Editing a minibinder against a FeoA-like domain

An arginine stands out on the target's binding surface, a long, positively charged side chain on a beta strand surrounded by greasy residues. The target is a ferrous iron transporter FeoA-like domain-containing protein from Sutterellaceae, and its partner is a 78-residue minibinder. Every structure and every effect on binding here is computed, not measured.

Target sequence: MIMKKTMSRIHPLTESDLMTNVTVVRMKLDVSEQEKLSQLGLHQGGTIRVLQRALNEPLLLAIGDARIGVNYETAQKIFVY

Starting binder: EIYYKKRTVELTLKDGRKVSVPAERIIFEGSKKFFFFSKSALAALLKESKDGIVAVIEFDGRKFRFELKKNFYKATEL

Folding the sequences together gives this model.
């Protein structure tokens, strides 16, 4: 079993460890953007996992069975623990 | 599992036009499939409609509903 280091403090999604479940705390996005993301399961209290990221490229997220690409700038405004 | 690198996928837009878009990676993971598109590829698509795009991806004999918005994109097999 590979031990993964996890950040226990609140941090931007773009800084999360890969393949690690994190919980959404808040999103610094306008209401319309938050509503669209919430329809995908990306909302406060939701559990998500970053599958792939690179600087300034979309993050690939796992949200349950869904696989969602989120642009880098938006992901910087999503805070998790 | 099975994945492809640097593959062109065909999108059929709502108006019936077909557009070829480069995918950086296409990954099959069990029954789940996902497409990785670069920022530049997504930006080019959003020039077609700033409010976003709903299209059909045809790849490897399969069809996916593709939704692209300013902040995210998603592909779901039909």
């Amino acid at each position: 079993m590979i031990m993964k280091k996890t950040m226990s403090r609140i941090h931007p999604l773009t800084e999360s460890d890969l393949m690690t479940n994190v919980t959404v705390v808040r999103m610094k996005l306008d209401v319309s953007e938050q509503e669209k993301l919430s329809q995908l399961g990306l909302h406060q209290g939701g559990t998500i996992r970053v599958l792939q990221r690179a600087l300034n490229e979309p993050l690939l997220l796992a949200i349950g069975d869904a696989r969602i690409g989120v642009n880098y700038e938006t992901a910087q405004k999503i805070f998790v623990y | 599992e099975i994945y492809y690198k640097k593959r062109t996928v065909e999108l059929t837009l709502k108006d019936g036009r077909k557009v070829s878009v480069p995918a950086e990676r296409i990954i099959f993971e069990g029954s789940k499939k996902f497409f990785f598109f670069s920022k530049s590829a997504l930006a080019a698509l959003l020039k077609e409609s700033k409010d976003g795009i709903v299209a059909v991806i045809e790849f490897d004999g399969r069809k996916f509903r593709f939704e692209l918005k300013k902040n995210f994109y998603k592909a779901t097999e039909l």

That arginine is the target's Arg67. In the starting model, binder Lys32 and Phe34 lie against it. The binder's last strand runs alongside the target's, with backbone hydrogen bonds joining binder Tyr73 to target Gly69 and, in the adjoining loop, binder Asn71 to the target's own Asn71. Each candidate is made from the best design so far, called the template, and replaces it only by ranking higher.

Does changing binder phenylalanine 28 to leucine and leucine 68 to isoleucine compromise recognition of the target? Yes, predicted recognition is badly compromised. Neither original residue has a steady target contact, yet the candidate cannot be placed reliably. Both sit in strands, so the edits may disturb the binder's own sheet.

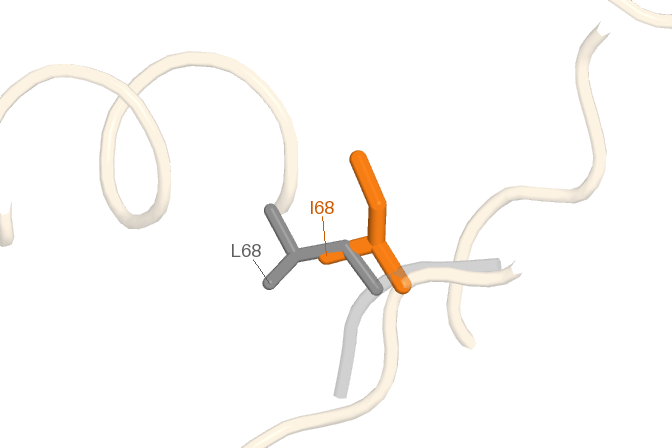
Leucine 68 to isoleucine, with the old side chain gray and the new one orange; target residues, blue in close-ups, are too distant to appear here. Each close-up shows one of several predicted models, with close polar atoms joined by dashes; the description keeps to bonds found in a majority of the models.

Should we expect lysine 32 to asparagine and phenylalanine 36 to isoleucine to boost binding? No, expect a decline. In the template, Lys32 forms a salt bridge with target Asp65, while Phe36, on the same strand, rests against target Gln52 and Glu57. The candidate's placement is uncertain, and either edit could be responsible.

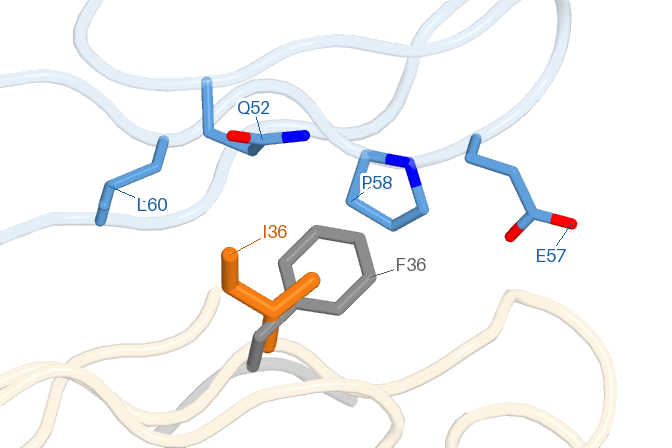
Phenylalanine 36 to isoleucine, with target Gln52, Glu57, Pro58 and Leu60.

With serine 38 to lysine, is binding tightened or loosened? Loosened, by the look of the prediction. This loop serine only grazes target Glu57 and Pro58. A lysine might in principle pair with the glutamate, but no convincing complex emerges. Perhaps the loop needs a small residue here.

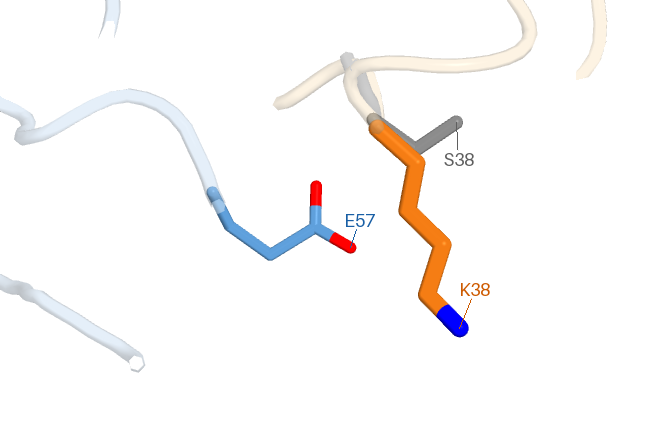
Serine 38 to lysine, with target Glu57.

Is a candidate with leucine 42 to valine and lysine 70 to serine likely to gain or lose affinity? It is predicted to lose a great deal. Leu42, in the helix, brushes target Pro58, and Lys70, in a loop, has a backbone hydrogen bond to target Asn71. Valine suits helices less well than leucine, but without a dependable pose that is only one possible cause.

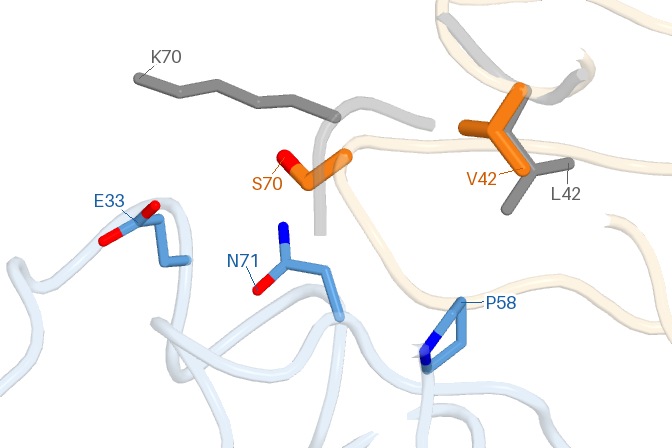
Leucine 42 to valine and lysine 70 to serine, overlaid on the template's pose with target Glu33, Pro58 and Asn71.

Do phenylalanine 34 to tyrosine and lysine 39 to methionine compromise recognition? Yes, modelled recognition suffers severely. Phe34 lies against target Leu60 and Arg67, while the helix residue Lys39 has a backbone hydrogen bond to target Glu57 and a salt bridge with Glu73. Methionine cannot keep that bridge, and tyrosine's hydroxyl needs room. Either might explain why no clear binding arrangement appears.

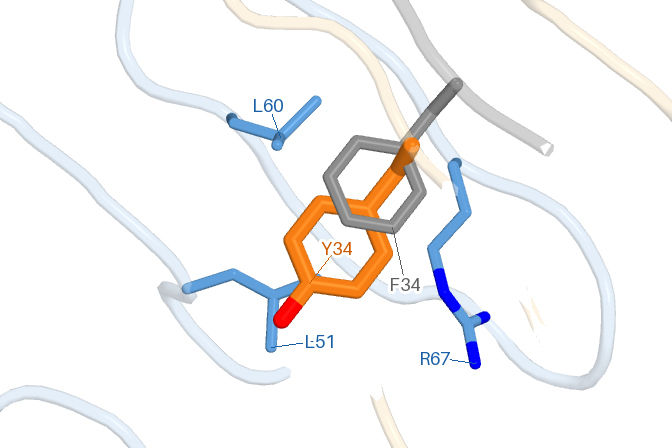
Phenylalanine 34 to tyrosine, with target Leu51, Leu60 and Arg67.

Should leucine 42 to glutamate and tyrosine 73 to lysine boost binding? No, expect a steep decline. Tyr73 covers target Gly69 as well as bonding to its backbone, and aromatic rings often shelter a glycine on a neighboring strand. Losing that cover may hurt, as may a charge at position 42, but the new contacts are too uncertain to tell.

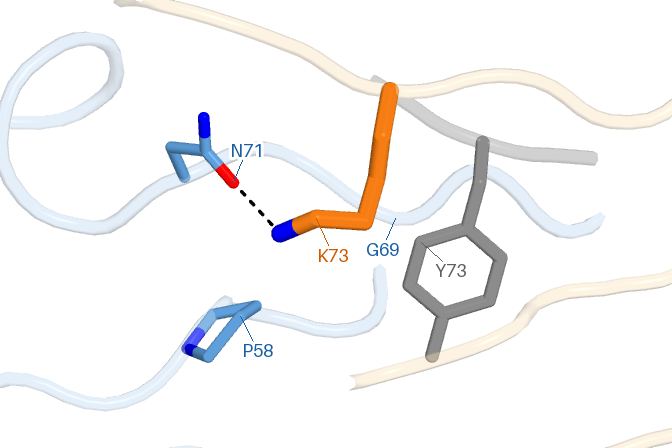
Tyrosine 73 to lysine, with target Pro58, Gly69 and Asn71.

With phenylalanine 34 to leucine and leucine 45 to serine, is binding tightened or loosened? Greatly loosened, according to the model. The ring beside target Leu60 and Arg67 is gone, and the binder finds no definite position. Leu45 has no lasting target contact, so any harm from serine probably arises within the binder's helix or core.

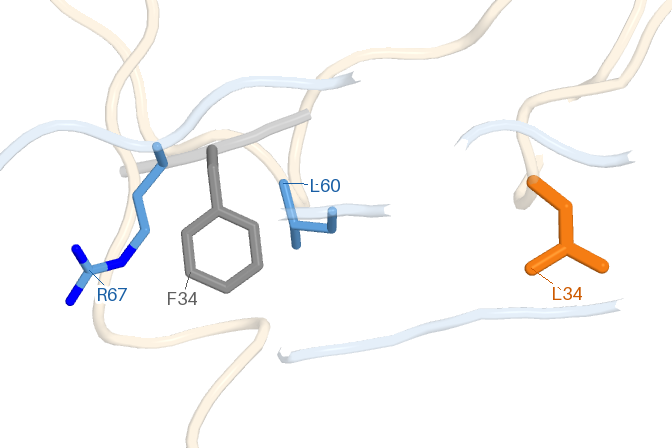
Phenylalanine 34 to leucine, overlaid on the template's pose with target Leu60 and Arg67.

Is the phenylalanine 72 to alanine candidate likely to gain or lose affinity? A gain is predicted. On the last strand, Phe72 touches target Leu37, Leu40, Ile68 and Val70, whereas alanine reaches only Val70. However, binder Glu67 and Lys69 now meet target Leu40, and Lys69 hydrogen bonds to target Gln39, although binder Phe36 leaves target Gln52. The bulky ring may have been holding the neighboring strand away. This candidate becomes the template.

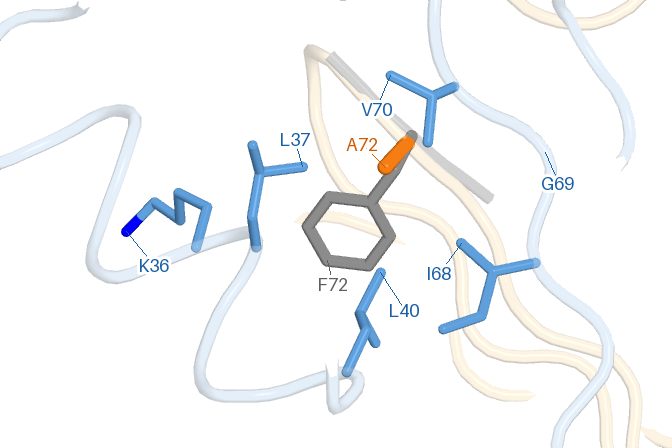
Phenylalanine 72 to alanine, with target Leu37, Leu40, Ile68 and Val70.

Do phenylalanine 34 to leucine and lysine 50 to phenylalanine compromise recognition? Yes, computed recognition falls sharply. Phe34 now nestles against target Leu51, Leu60 and Arg67, while the loop residue Lys50 makes no steady contact. Both candidates with Leu34 lack a trustworthy pose, which casts suspicion on leucine, though neither tests it alone.

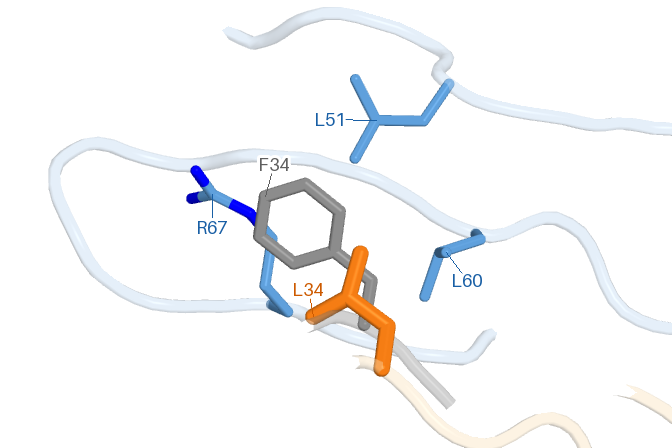
Phenylalanine 34 to leucine, with target Leu51, Leu60 and Arg67.

Should we expect lysine 70 to leucine to boost binding? No, expect a large drop. The backbone hydrogen bond to target Asn71 disappears, and leucine finds no steady partner. A regained hydrogen bond from binder Arg25 to target Gln52 does not compensate. A greasy side chain plausibly shifts this polar loop.

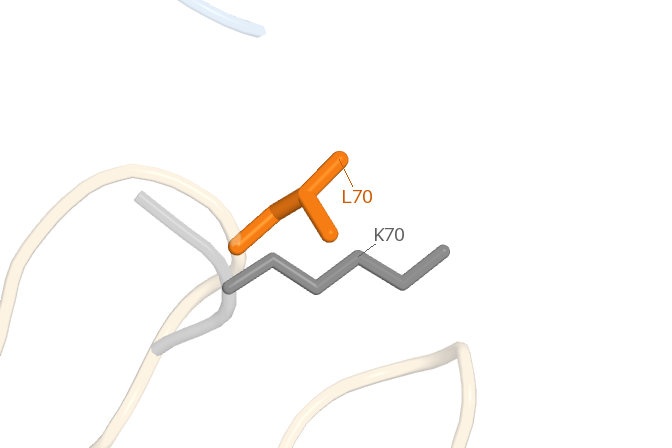
Lysine 70 to leucine, with no target residue near enough to draw.

With arginine 25 to leucine and lysine 39 to arginine, is binding tightened or loosened? Seemingly neither, in the prediction. Arg39 keeps the backbone hydrogen bond to target Glu57 and makes a salt bridge with target Glu73 that the current template lacks. Meanwhile, strand position 25 loses target Gln52, and binder Phe34 loses target Leu60. These changes may cancel out, and the template stays.

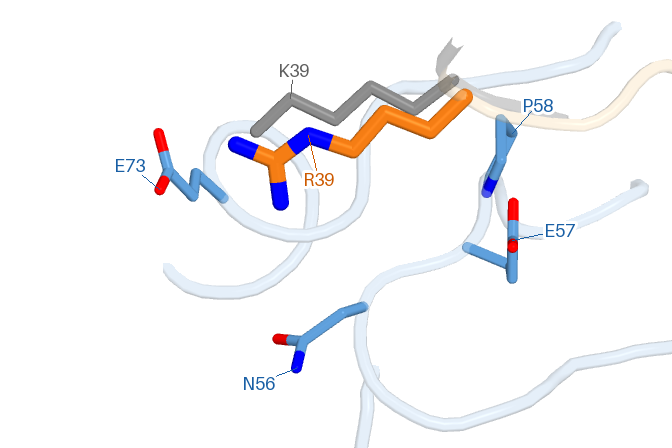
Lysine 39 to arginine, with target Asn56, Glu57, Pro58 and Glu73.

Is affinity likely to rise or fall with alanine 72 to tryptophan and tyrosine 73 to leucine? It is predicted to fall a long way. Ala72 sits against target Val70, and Tyr73 over target Gly69. The new complex is poorly defined. Crowding by tryptophan would fit alanine's advantage over phenylalanine, but losing the tyrosine ring could matter too.

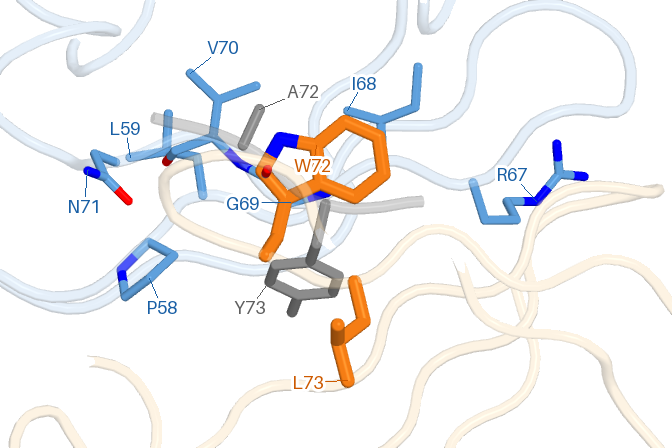
Alanine 72 to tryptophan and tyrosine 73 to leucine, overlaid on the template's pose with target Ile68, Gly69 and Val70.

Does changing binder asparagine 71 to serine compromise recognition? Yes, predicted recognition is compromised. Serine keeps the backbone pairing with target Asn71 and even adds contact with target Thr74, so the contacts do not explain the decline.

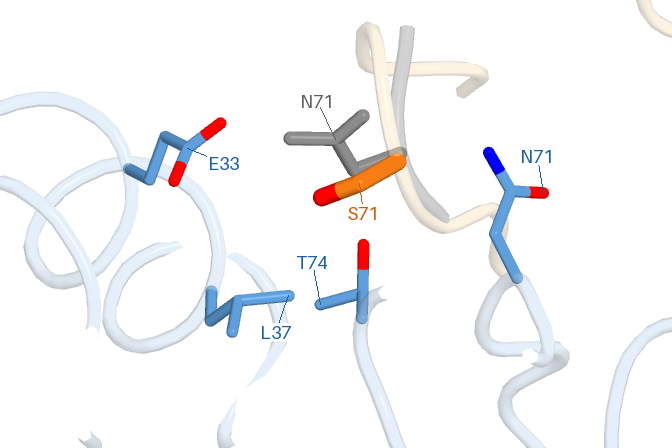
Binder asparagine 71 to serine, with target Glu33, Leu37, Asn71 and Thr74.

Should lysine 32 to tyrosine and lysine 74 to phenylalanine boost binding? No, expect it to weaken greatly. In this template Lys32 only skims target Asp65 and Arg67, while Lys74, on the last strand, lies along target Leu40 and Ile68. Rigid rings may fit less easily than flexible lysines, though the model offers no firm placement to check.

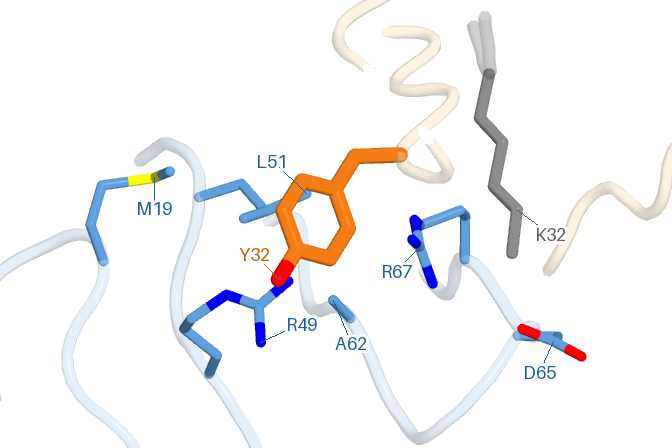
Lysine 32 to tyrosine, overlaid on the template's pose with target Arg49, Leu51, Asp65 and Arg67.

With glutamate 29 to aspartate and lysine 32 to asparagine, is binding tightened or loosened? Tightened, by the look of the model. Shortening strand residue 29 gives up salt bridges with target Arg49 and Arg67, but Asn32 hydrogen bonds to that same Arg67, and binder Phe34 gains contact with target Gly69. A neutral amide plausibly suits the arginine better than another positive charge. Still, Asn32 fared worse alongside Ile36 on an earlier template, so any benefit may depend on context. Both edits carry forward.

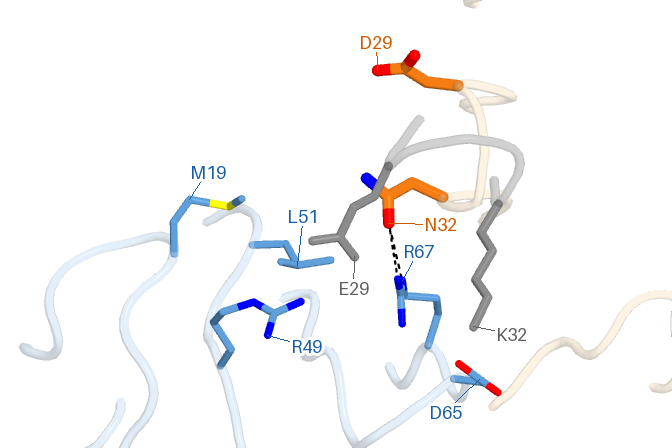
Glutamate 29 to aspartate and lysine 32 to asparagine, with target Arg49, Asp65 and Arg67.

Is a candidate with phenylalanine 34 to asparagine and alanine 75 to valine likely to gain or lose affinity? It is expected to gain. Phe34 touches target Leu60, Arg67, Ile68 and Gly69, whereas asparagine keeps Leu60 and hydrogen bonds to Arg67. Ala75 hardly reaches that arginine, but valine, which favors strands, pairs with it backbone to backbone. Either new bond could account for the gain, and both edits join the template.

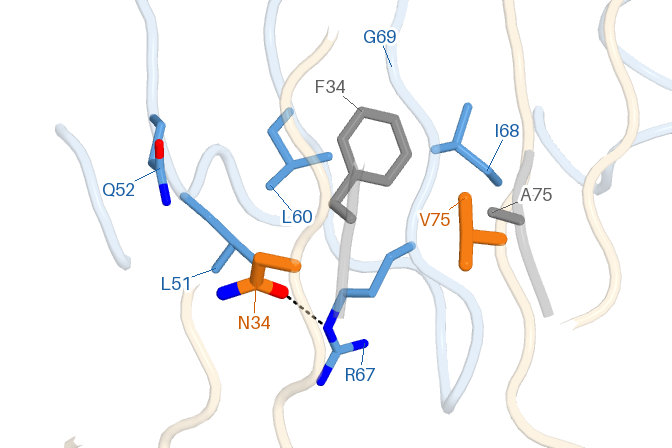
Phenylalanine 34 to asparagine and alanine 75 to valine, with target Leu60, Arg67, Ile68 and Gly69.

Do isoleucine 27 to methionine and phenylalanine 35 to histidine compromise recognition? Yes, predicted recognition is far poorer. Met27 presses more fully on target Gln52, and position 35 trades a faint touch of target Leu60 for one of Gln52. Binder Asn71 gains hydrogen bonds to target Glu33 and Asn71, but Asn34 loses target Leu60 and Arg67, and Lys70 loses its bond to target Asn71. These strand edits seem to shift how the whole sheet sits.

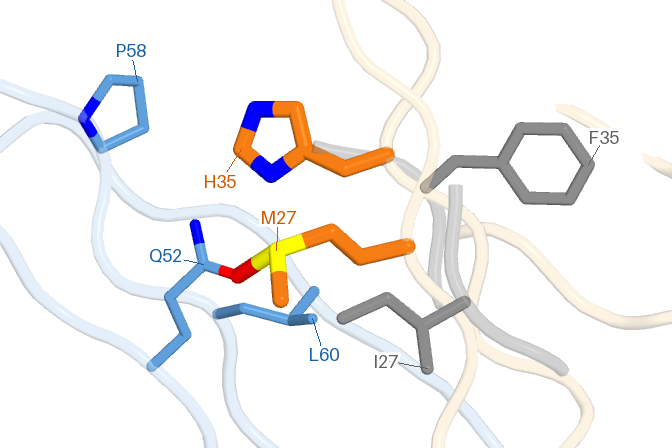
Isoleucine 27 to methionine and phenylalanine 35 to histidine, with target Gln52, Pro58 and Leu60.

Should we expect lysine 74 to isoleucine and valine 75 to leucine to boost binding? No, expect a major decline. Lys74 stretches across target Leu40, Ala66 and Ile68, and Val75 pairs with target Arg67. Altered side-chain branching might upset this strand's fit, but the candidate's position is too doubtful to say.

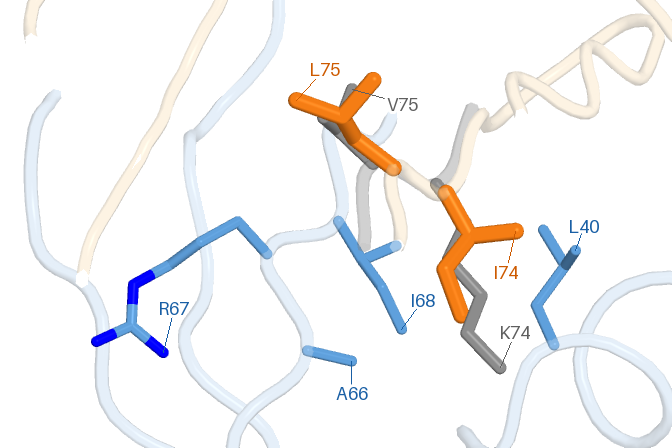
Lysine 74 to isoleucine and valine 75 to leucine, with target Leu40, Ala66, Arg67 and Ile68.

With lysine 74 to methionine, is binding tightened or loosened? Loosened, going by the prediction. Methionine touches the same target residues, Leu40, Ala66 and Ile68, while binder Asn71 loses a hydrogen bond to the backbone of target Glu33. Local packing does not explain the result, though lysine's charge may contribute.

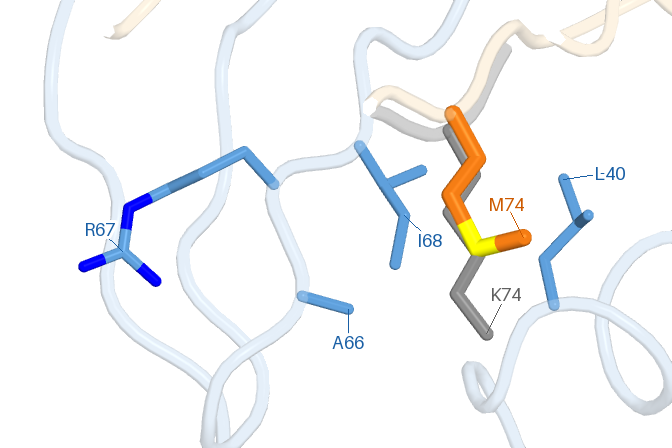
Lysine 74 to methionine, with target Leu40, Ala66, Arg67 and Ile68.

The best design overall carries glutamate 29 to aspartate, lysine 32 to asparagine, phenylalanine 34 to asparagine, phenylalanine 72 to alanine and alanine 75 to valine. It ranks far above the start, and its interface is predicted with confidence.

Final binder: EIYYKKRTVELTLKDGRKVSVPAERIIFDGSNKNFFFSKSALAALLKESKDGIVAVIEFDGRKFRFELKKNAYKVTEL

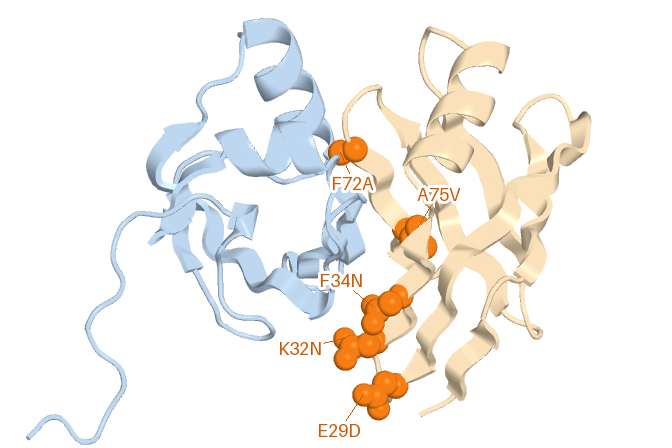
The final complex, with the target pale blue, the binder pale orange and side chains that differ from the start as orange spheres.

The predictions favor a binder that pairs its backbone with the target's, through Asn71, Tyr73 and Val75 opposite target Asn71, Gly69 and Arg67. Along that stretch they prefer lysine at 70, asparagine at 71, a small alanine at 72 against target Val70, and a long, charged lysine at 74 across target Leu40, Ala66 and Ile68. Binder Glu67 and Lys69 add cover over target Leu40.

Around target Arg67, the favored design offers neutral hydrogen-bonding side chains at 32 and 34, though each arrived with another edit. It also keeps a positive residue at 39 facing target Glu73. Single edits argue against phenylalanine at 72, lysine at 38, leucine at 70, serine at 71 and methionine at 74. Paired edits suggest, less firmly, keeping the aromatic ring at 73, avoiding leucine at 34 and preserving the hydrophobic residues that probably support the binder's fold.